The chemical problem posed by nucleoid-associated protein HNE_0371 from Hyphomonas neptunium is how to cover a surface that mixes greasy side chains, many of them methionines, with polar glutamines across both helices and loops. Every structure and outcome here is a computed view of that interface, and none comes from a lab measurement.

The target sequence is: MKDLAQIMQQAQAMQAKMAEVQQKIENTEADGVAGAGLVRVKLRGKGELISVTIDKSLMGDDPEIVEDLIKAAHSDARKRLDQAMEDAMKTATAGFGGMLPGFKLPF

The starting binder, a helical minibinder of 81 residues, is: LSPEERRLARRVARSFARVARSSSPPLALEVARVLRALVDTLRPEAPPGDERAQRWLDRVRRDFLEEAGPNPEIERILRAS

The two are predicted to dock like this:
């Protein structure tokens, strides 16, 4: 039988782990590329755009082509960022089973 | 509940809610599911439970709903039954 003090202590341990996940999410960066690497986009955290790098060979091209490559690189970066966040969450919640007997992952 | 007990419940709720708000919609739902599983695992078992422990866990759930913002699917996941 668990009393409130034990429940609060166990919940606080889980809270500390979630705070770690939040820090990882805020500091995670991901690069996306398009056009065989001619365009690169870097995102951080919730999607902050950190940089866009465009190869000089594209500077004389139709702007619509460059714009489409930027959108593709952004989509690639977004996908990689989402995967990194999911992995961080899986790692943190997998540890809950070792910290809290009886806990089962909901996924 | 004492002021310290309420403060800890809010802190637990906020940590989960910050991850949920920082995440894509599918991952936010997974955060809610993890919190629900945590609350269910911590709940006193069928014997006469500690009423304070149950109120504390209910407060964590309530505070998470407040901090995460309106979301009908999250509300369904965390709704007491």
């Amino acid at each position: 039988m668990k009393d409130l003090a034990q429940i609060m202590q166990q919940a606080q341990a889980m809270q500390a782990k979630m705070a770690e996940v939040q820090q990882k999410i805020e500091n995670t960066e991901a690069d996306g590329v398009a056009g065989a690497g001619l365009v690169r986009v870097k995102l951080r955290g919730k999607g902050e755009l950190i940089s866009v790098t465009i190869d000089k060979s594209l500077m004389g091209d139709d702007p619509e082509i460059v714009e489409d490559l930027i959108k593709a690189a952004h989509s690639d970066a977004r996908k990689r960022l989402d995967q990194a966040m999911e992995d961080a969450m899986k790692t943190a919640t997998a540890g809950f089973g070792g910290m809290l007997p009886g806990f089962k992952l909901p996924f | 509940l004492s002021p310290e007990e309420r403060r800890l419940a809010r802190r637990v709720a906020r940590s989960f809610a910050r991850v949920a708000r920082s995440s894509s919609p599918p991952l936010a739902l997974e955060v809610a599911r993890v919190l629900r599983a945590l609350v269910d695992t911590l709940r006193p078992e069928a014997p006469p439970g500690d009423e304070r422990a149950q109120r504390w866990l209910d407060r964590v759930r309530r505070d998470f709903l407040e901090e995460a913002g309106p979301n009908p699917e999250i509300e369904r996941i965390l709704r007491a039954s």

Binder helix 1 runs along the target's N-terminal helix, and helix 3 meets it around target L4 and I7. Binder helix 2 reaches across to target M85, M89 and the C-terminal tail. Each round mutates the parent, meaning the best design so far.

The L8Q, V19M, R33H, A37S variant is predicted to bind far worse. In the parent, L8 lies against target M8 and Q12, V19 against target M18, V21 and Q22, and R33 and A37 against the tail. Two nonpolar contact residues turn polar and another lengthens, but with no reliable pose for the variant, the cause stays open.

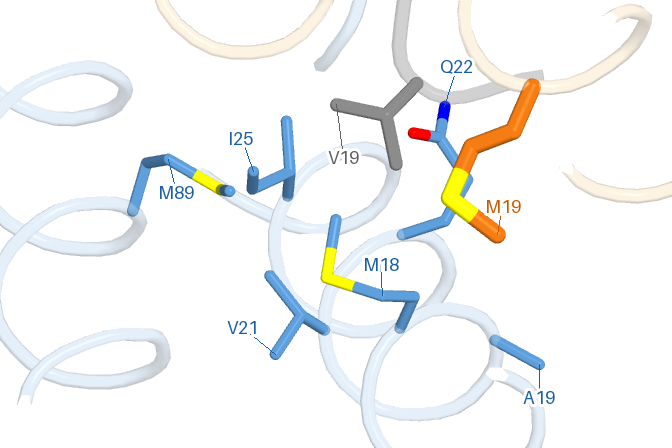
V19M near target M18, V21 and Q22, with the old side chain gray, the new one orange and target residues blue. Here and below, any dashes link polar atoms that lie close in one sampled model; the description keeps to bonds found in a majority of the models.

For E30D, predicted affinity is higher than the parent's. The shorter acid on helix 2 still touches target F107, while binder V34 gains F107 and A37 gains target P106. Removing one methylene may let the tail settle closer. E30D goes into the parent.

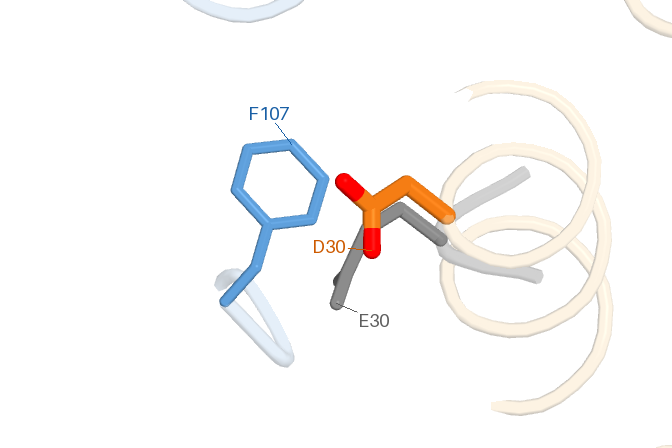
E30D beside target F107.

Predicted binding after S22V and L38M is about the same. On helix 1, valine gives up serine's hydrogen bond to target Q22 and leans on I25 and E26 instead. On helix 2, M38 keeps target M14 and adds A11. The extra packing may simply offset lost polar contacts, and the parent stands.

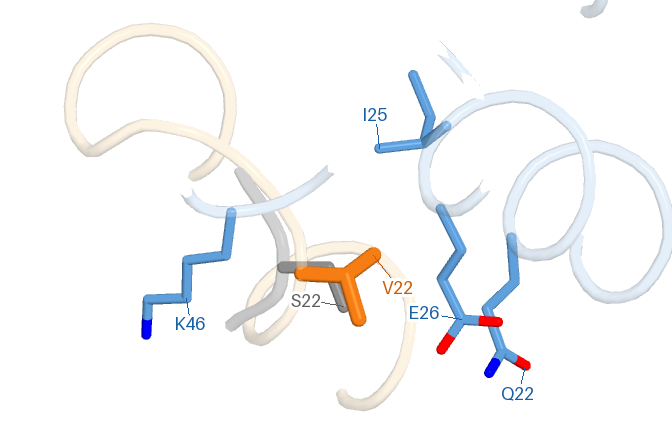
S22V among target Q22, I25, E26 and K46.

The next round combines F16L, R18E, L27M and D30S, and is expected to bind far worse. The parent uses these positions to touch target M18, Q22, the M85/E86/M89 patch and F107, respectively. Losing an aromatic ring, reversing a charge or removing an acid could each matter, but the variant finds no convincing placement to tell them apart.

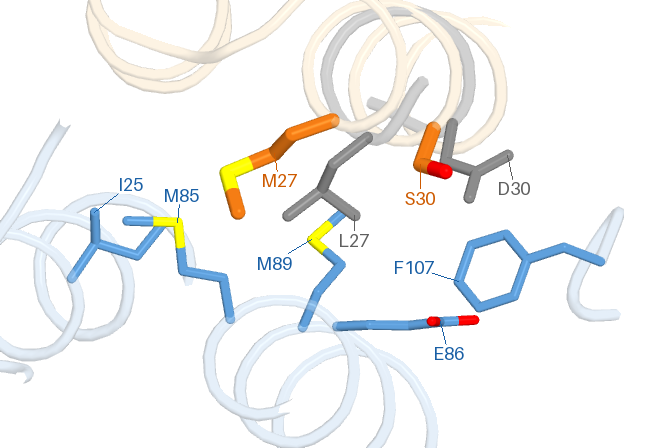
L27M and D30S near target M85, E86, M89 and F107, with the variant laid onto the earlier pose.

With R11M, R18K, R52K and A53G, computed affinity is much lower. Binder M11 and K18 retain target Q15 and Q22, but on helix 3 both K52 and G53 let go of target L4. Glycine also tends to destabilize helices, so I suspect that end, although no mutation is isolated.

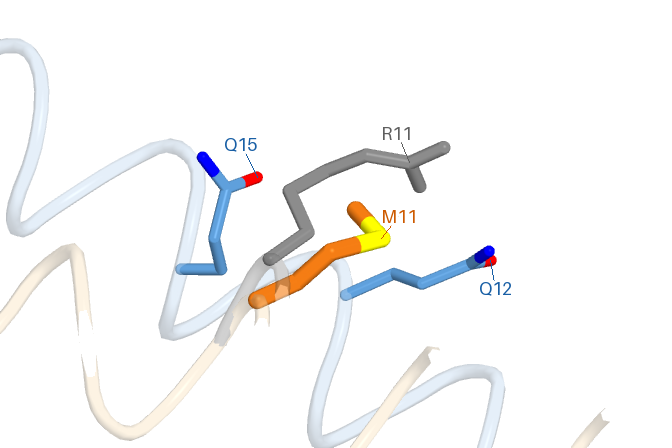
R11M beside target Q12 and Q15.

Modelled binding after E45Q is essentially unchanged. The glutamate at the end of helix 2 has no steady partner, whereas glutamine hydrogen bonds to target K2 and the backbone of P101. Meanwhile, binder P44 and A53 lose target I7 and L4, which may cancel the benefit. The mutation is set aside.

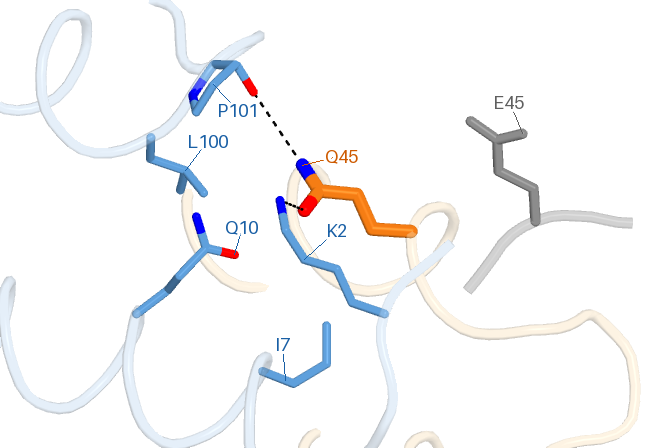
E45Q near target K2, L100 and P101, with the old binder laid onto the new pose.

The R33T, L42I variant is predicted to bind worse. T33 still touches target P106. Binder L42, though, bridges target I7, Q10, A11 and L100, and isoleucine keeps only I7 and L100. Branching nearer the backbone plausibly fits this spot less well, though R33T may share the cost.

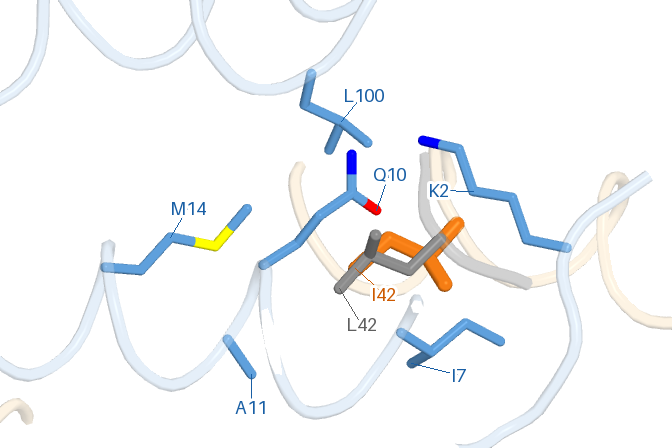
L42I among target I7, Q10, A11 and L100.

For V19Y with V31L, expected affinity is far below the parent's. Binder V19 nestles among target M18, V21 and Q22, and V31 rests on target M89. Both replacements are bigger, and no trustworthy pose emerges. Crowding is a reasonable guess, consistent with the earlier variant carrying V19M, but position 19 never changes alone.

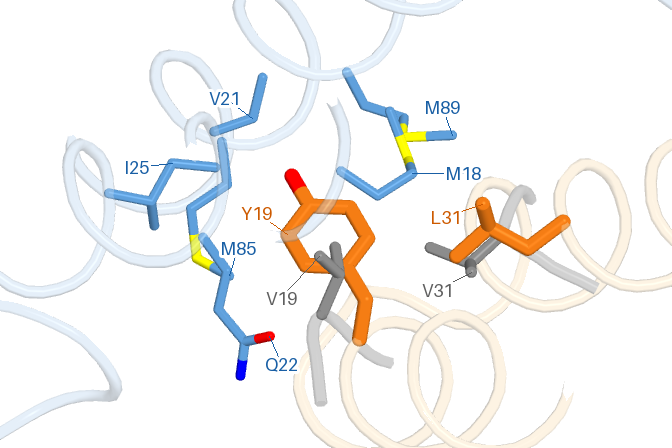
V19Y and V31L near target M18, V21, Q22 and M89.

Predicted binding after E5D, R11K, R18G and E45A is similar. D5 keeps target M8 but loses L4, K11 keeps target Q15, G18 only grazes target Q22, and position 45 remains unengaged. The long arginines on helix 1 therefore look dispensable. Nothing is carried forward.

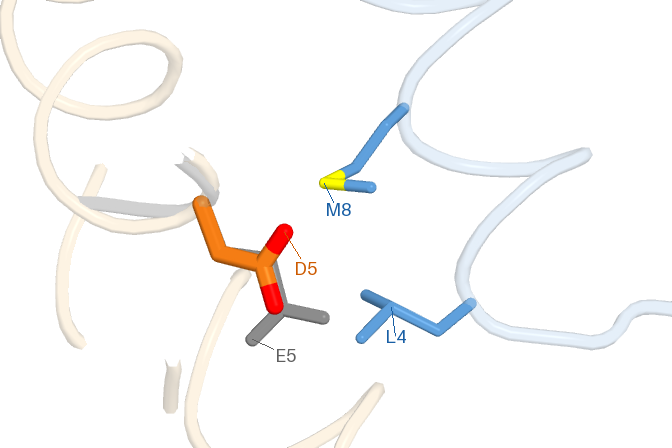
E5D beside target L4 and M8.

The A53Y variant is modelled as binding far worse. Alanine on helix 3 touches target L4, while tyrosine makes no lasting target contact, and helix 1 loses contacts with target Q15 and Q22. Since E45Q sheds the same L4 contact harmlessly, I infer that the bulky ring disturbs how the binder's helices sit.

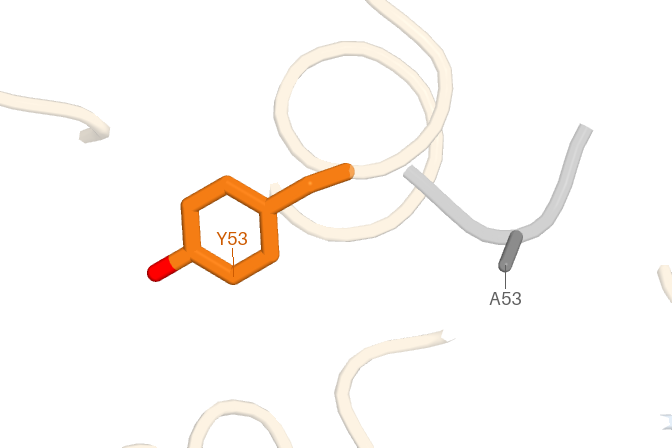
A53Y, with the old binder laid onto the new pose and no target residue close enough to draw.

With L27M and V34M, both on helix 2, predicted affinity is higher. M27 keeps leucine's partners, target M85, E86 and M89. M34 gives up target M89, T93 and F107, keeps F96 and P106, and reaches M18 and L105. A long, flexible side chain seems suited to linking the target's N-terminal helix with its tail, although the gain belongs to the pair. Both join the parent.

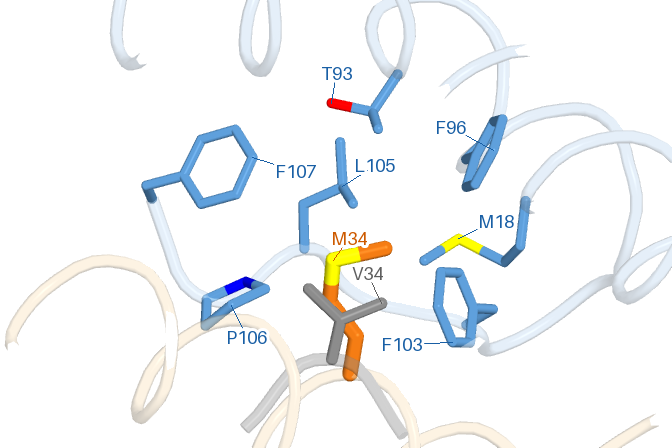
V34M among target M18, F96, L105 and P106.

Computed binding after P47D is about the same. This loop position gains a backbone hydrogen bond to target K2, and binder E45 forms a salt bridge with that lysine. Binder contacts with target L4 and I7 disappear in exchange, so this looks like another even trade, and it is not kept.

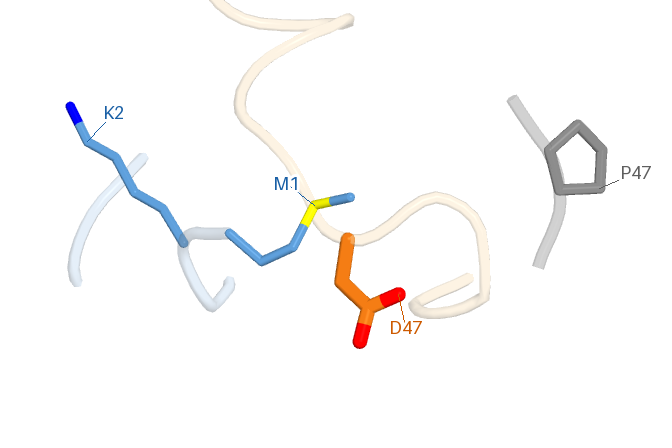
P47D near target M1 and K2, with the old binder laid onto the new pose.

The W56Y variant is expected to bind about equally well. Tyrosine on helix 3 still covers target L4, I7 and M8, losing only A11. The smaller aromatic ring apparently suffices for this nonpolar patch, and the parent stays as it is.

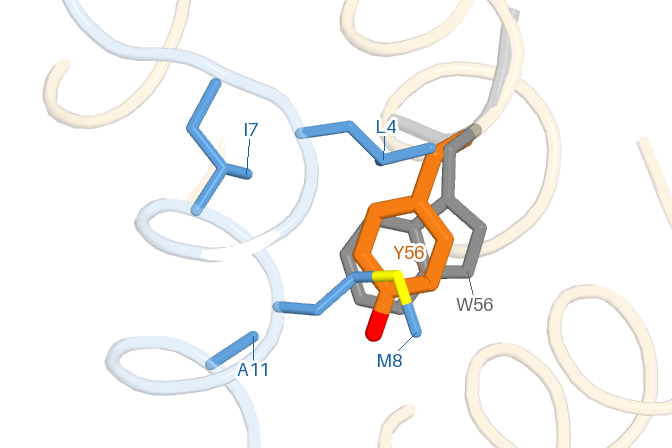
W56Y against target L4, I7, M8 and A11.

For S24P, E45Q, W56Y and L78V together, predicted affinity is higher. Loop residue S24 only brushes target D82, whereas proline packs against D82 and M85 and may stiffen the turn into helix 2. Q45 engages target K2, Y56 this time reaches target A11 too, and position 78 on helix 4 stays off the interface. E45Q and W56Y are each neutral alone, making proline an attractive but unproven explanation. All four are carried forward.

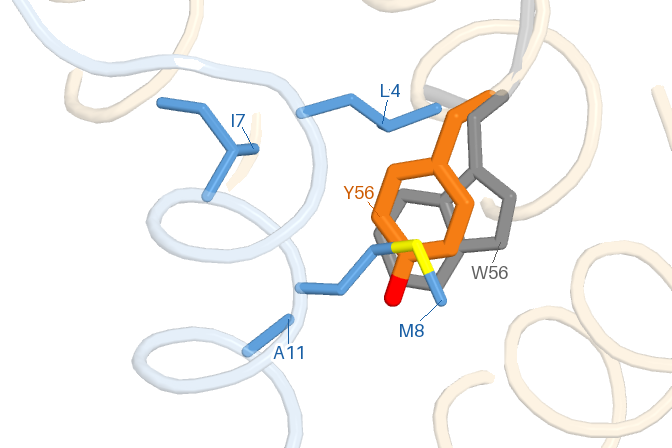
W56Y in this combination, beside target L4, I7, M8 and A11.

Modelled binding after V12Y, S15Y, F16I and P48W is far weaker. In the parent, V12 meets target A11 and Q12, S15 meets Q15, F16 covers M14 and M18, and P48 skims M1. Two new tyrosines could overfill the helix 1 face just as it loses its phenylalanine, but there is no dependable pose to check.

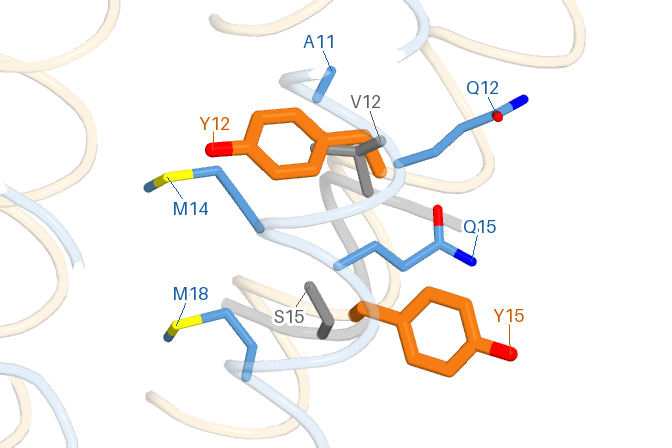
V12Y and S15Y near target A11, Q12, M14, Q15 and M18.

The P24K, A37V variant is predicted to bind worse. K24 loses proline's packing on target D82 and M85 and brings a positive charge near target R78, while V37 keeps alanine's contact with target F103. Repulsion and lost packing are the likelier causes, though valine is not cleared.

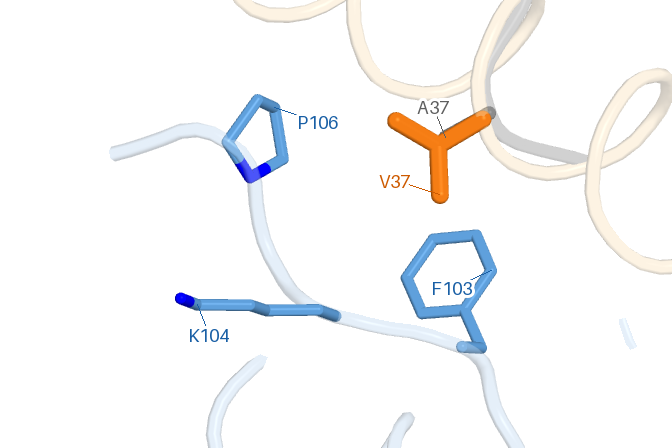
A37V near target F103, K104 and P106.

The best design overall carries S24P, L27M, E30D, V34M, E45Q, W56Y and L78V. It has a confidently modelled interface and is predicted to bind far better than the start.

Its sequence is: LSPEERRLARRVARSFARVARSSPPPMALDVARMLRALVDTLRPQAPPGDERAQRYLDRVRRDFLEEAGPNPEIERIVRAS

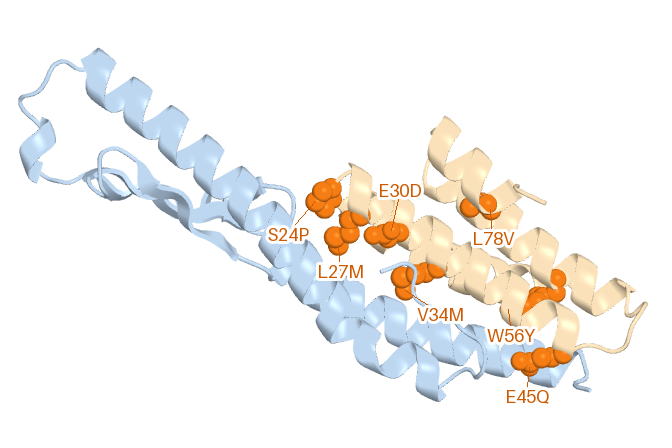
The final complex, with the target pale blue, the binder pale orange and side chains that differ from the start as orange spheres.

For this target, the predictions favor a largely nonpolar face with carefully sized side chains. Along the target's N-terminal helix, that means leucine at binder positions 8 and 42, compact residues at 12, 15 and 19, phenylalanine at 16, and tryptophan or tyrosine at 56. Toward target M85 and the tail, they favor proline at 24, methionines at 27 and 34, and the short acid at 30. Added polar contacts with target K2 bring no predicted gain alone. Avoid tyrosine at binder 53 and, on the weaker evidence of combined mutations, glycine there, bulk at 12, 15, 19 or 31, isoleucine at 42, and a positive charge at 24.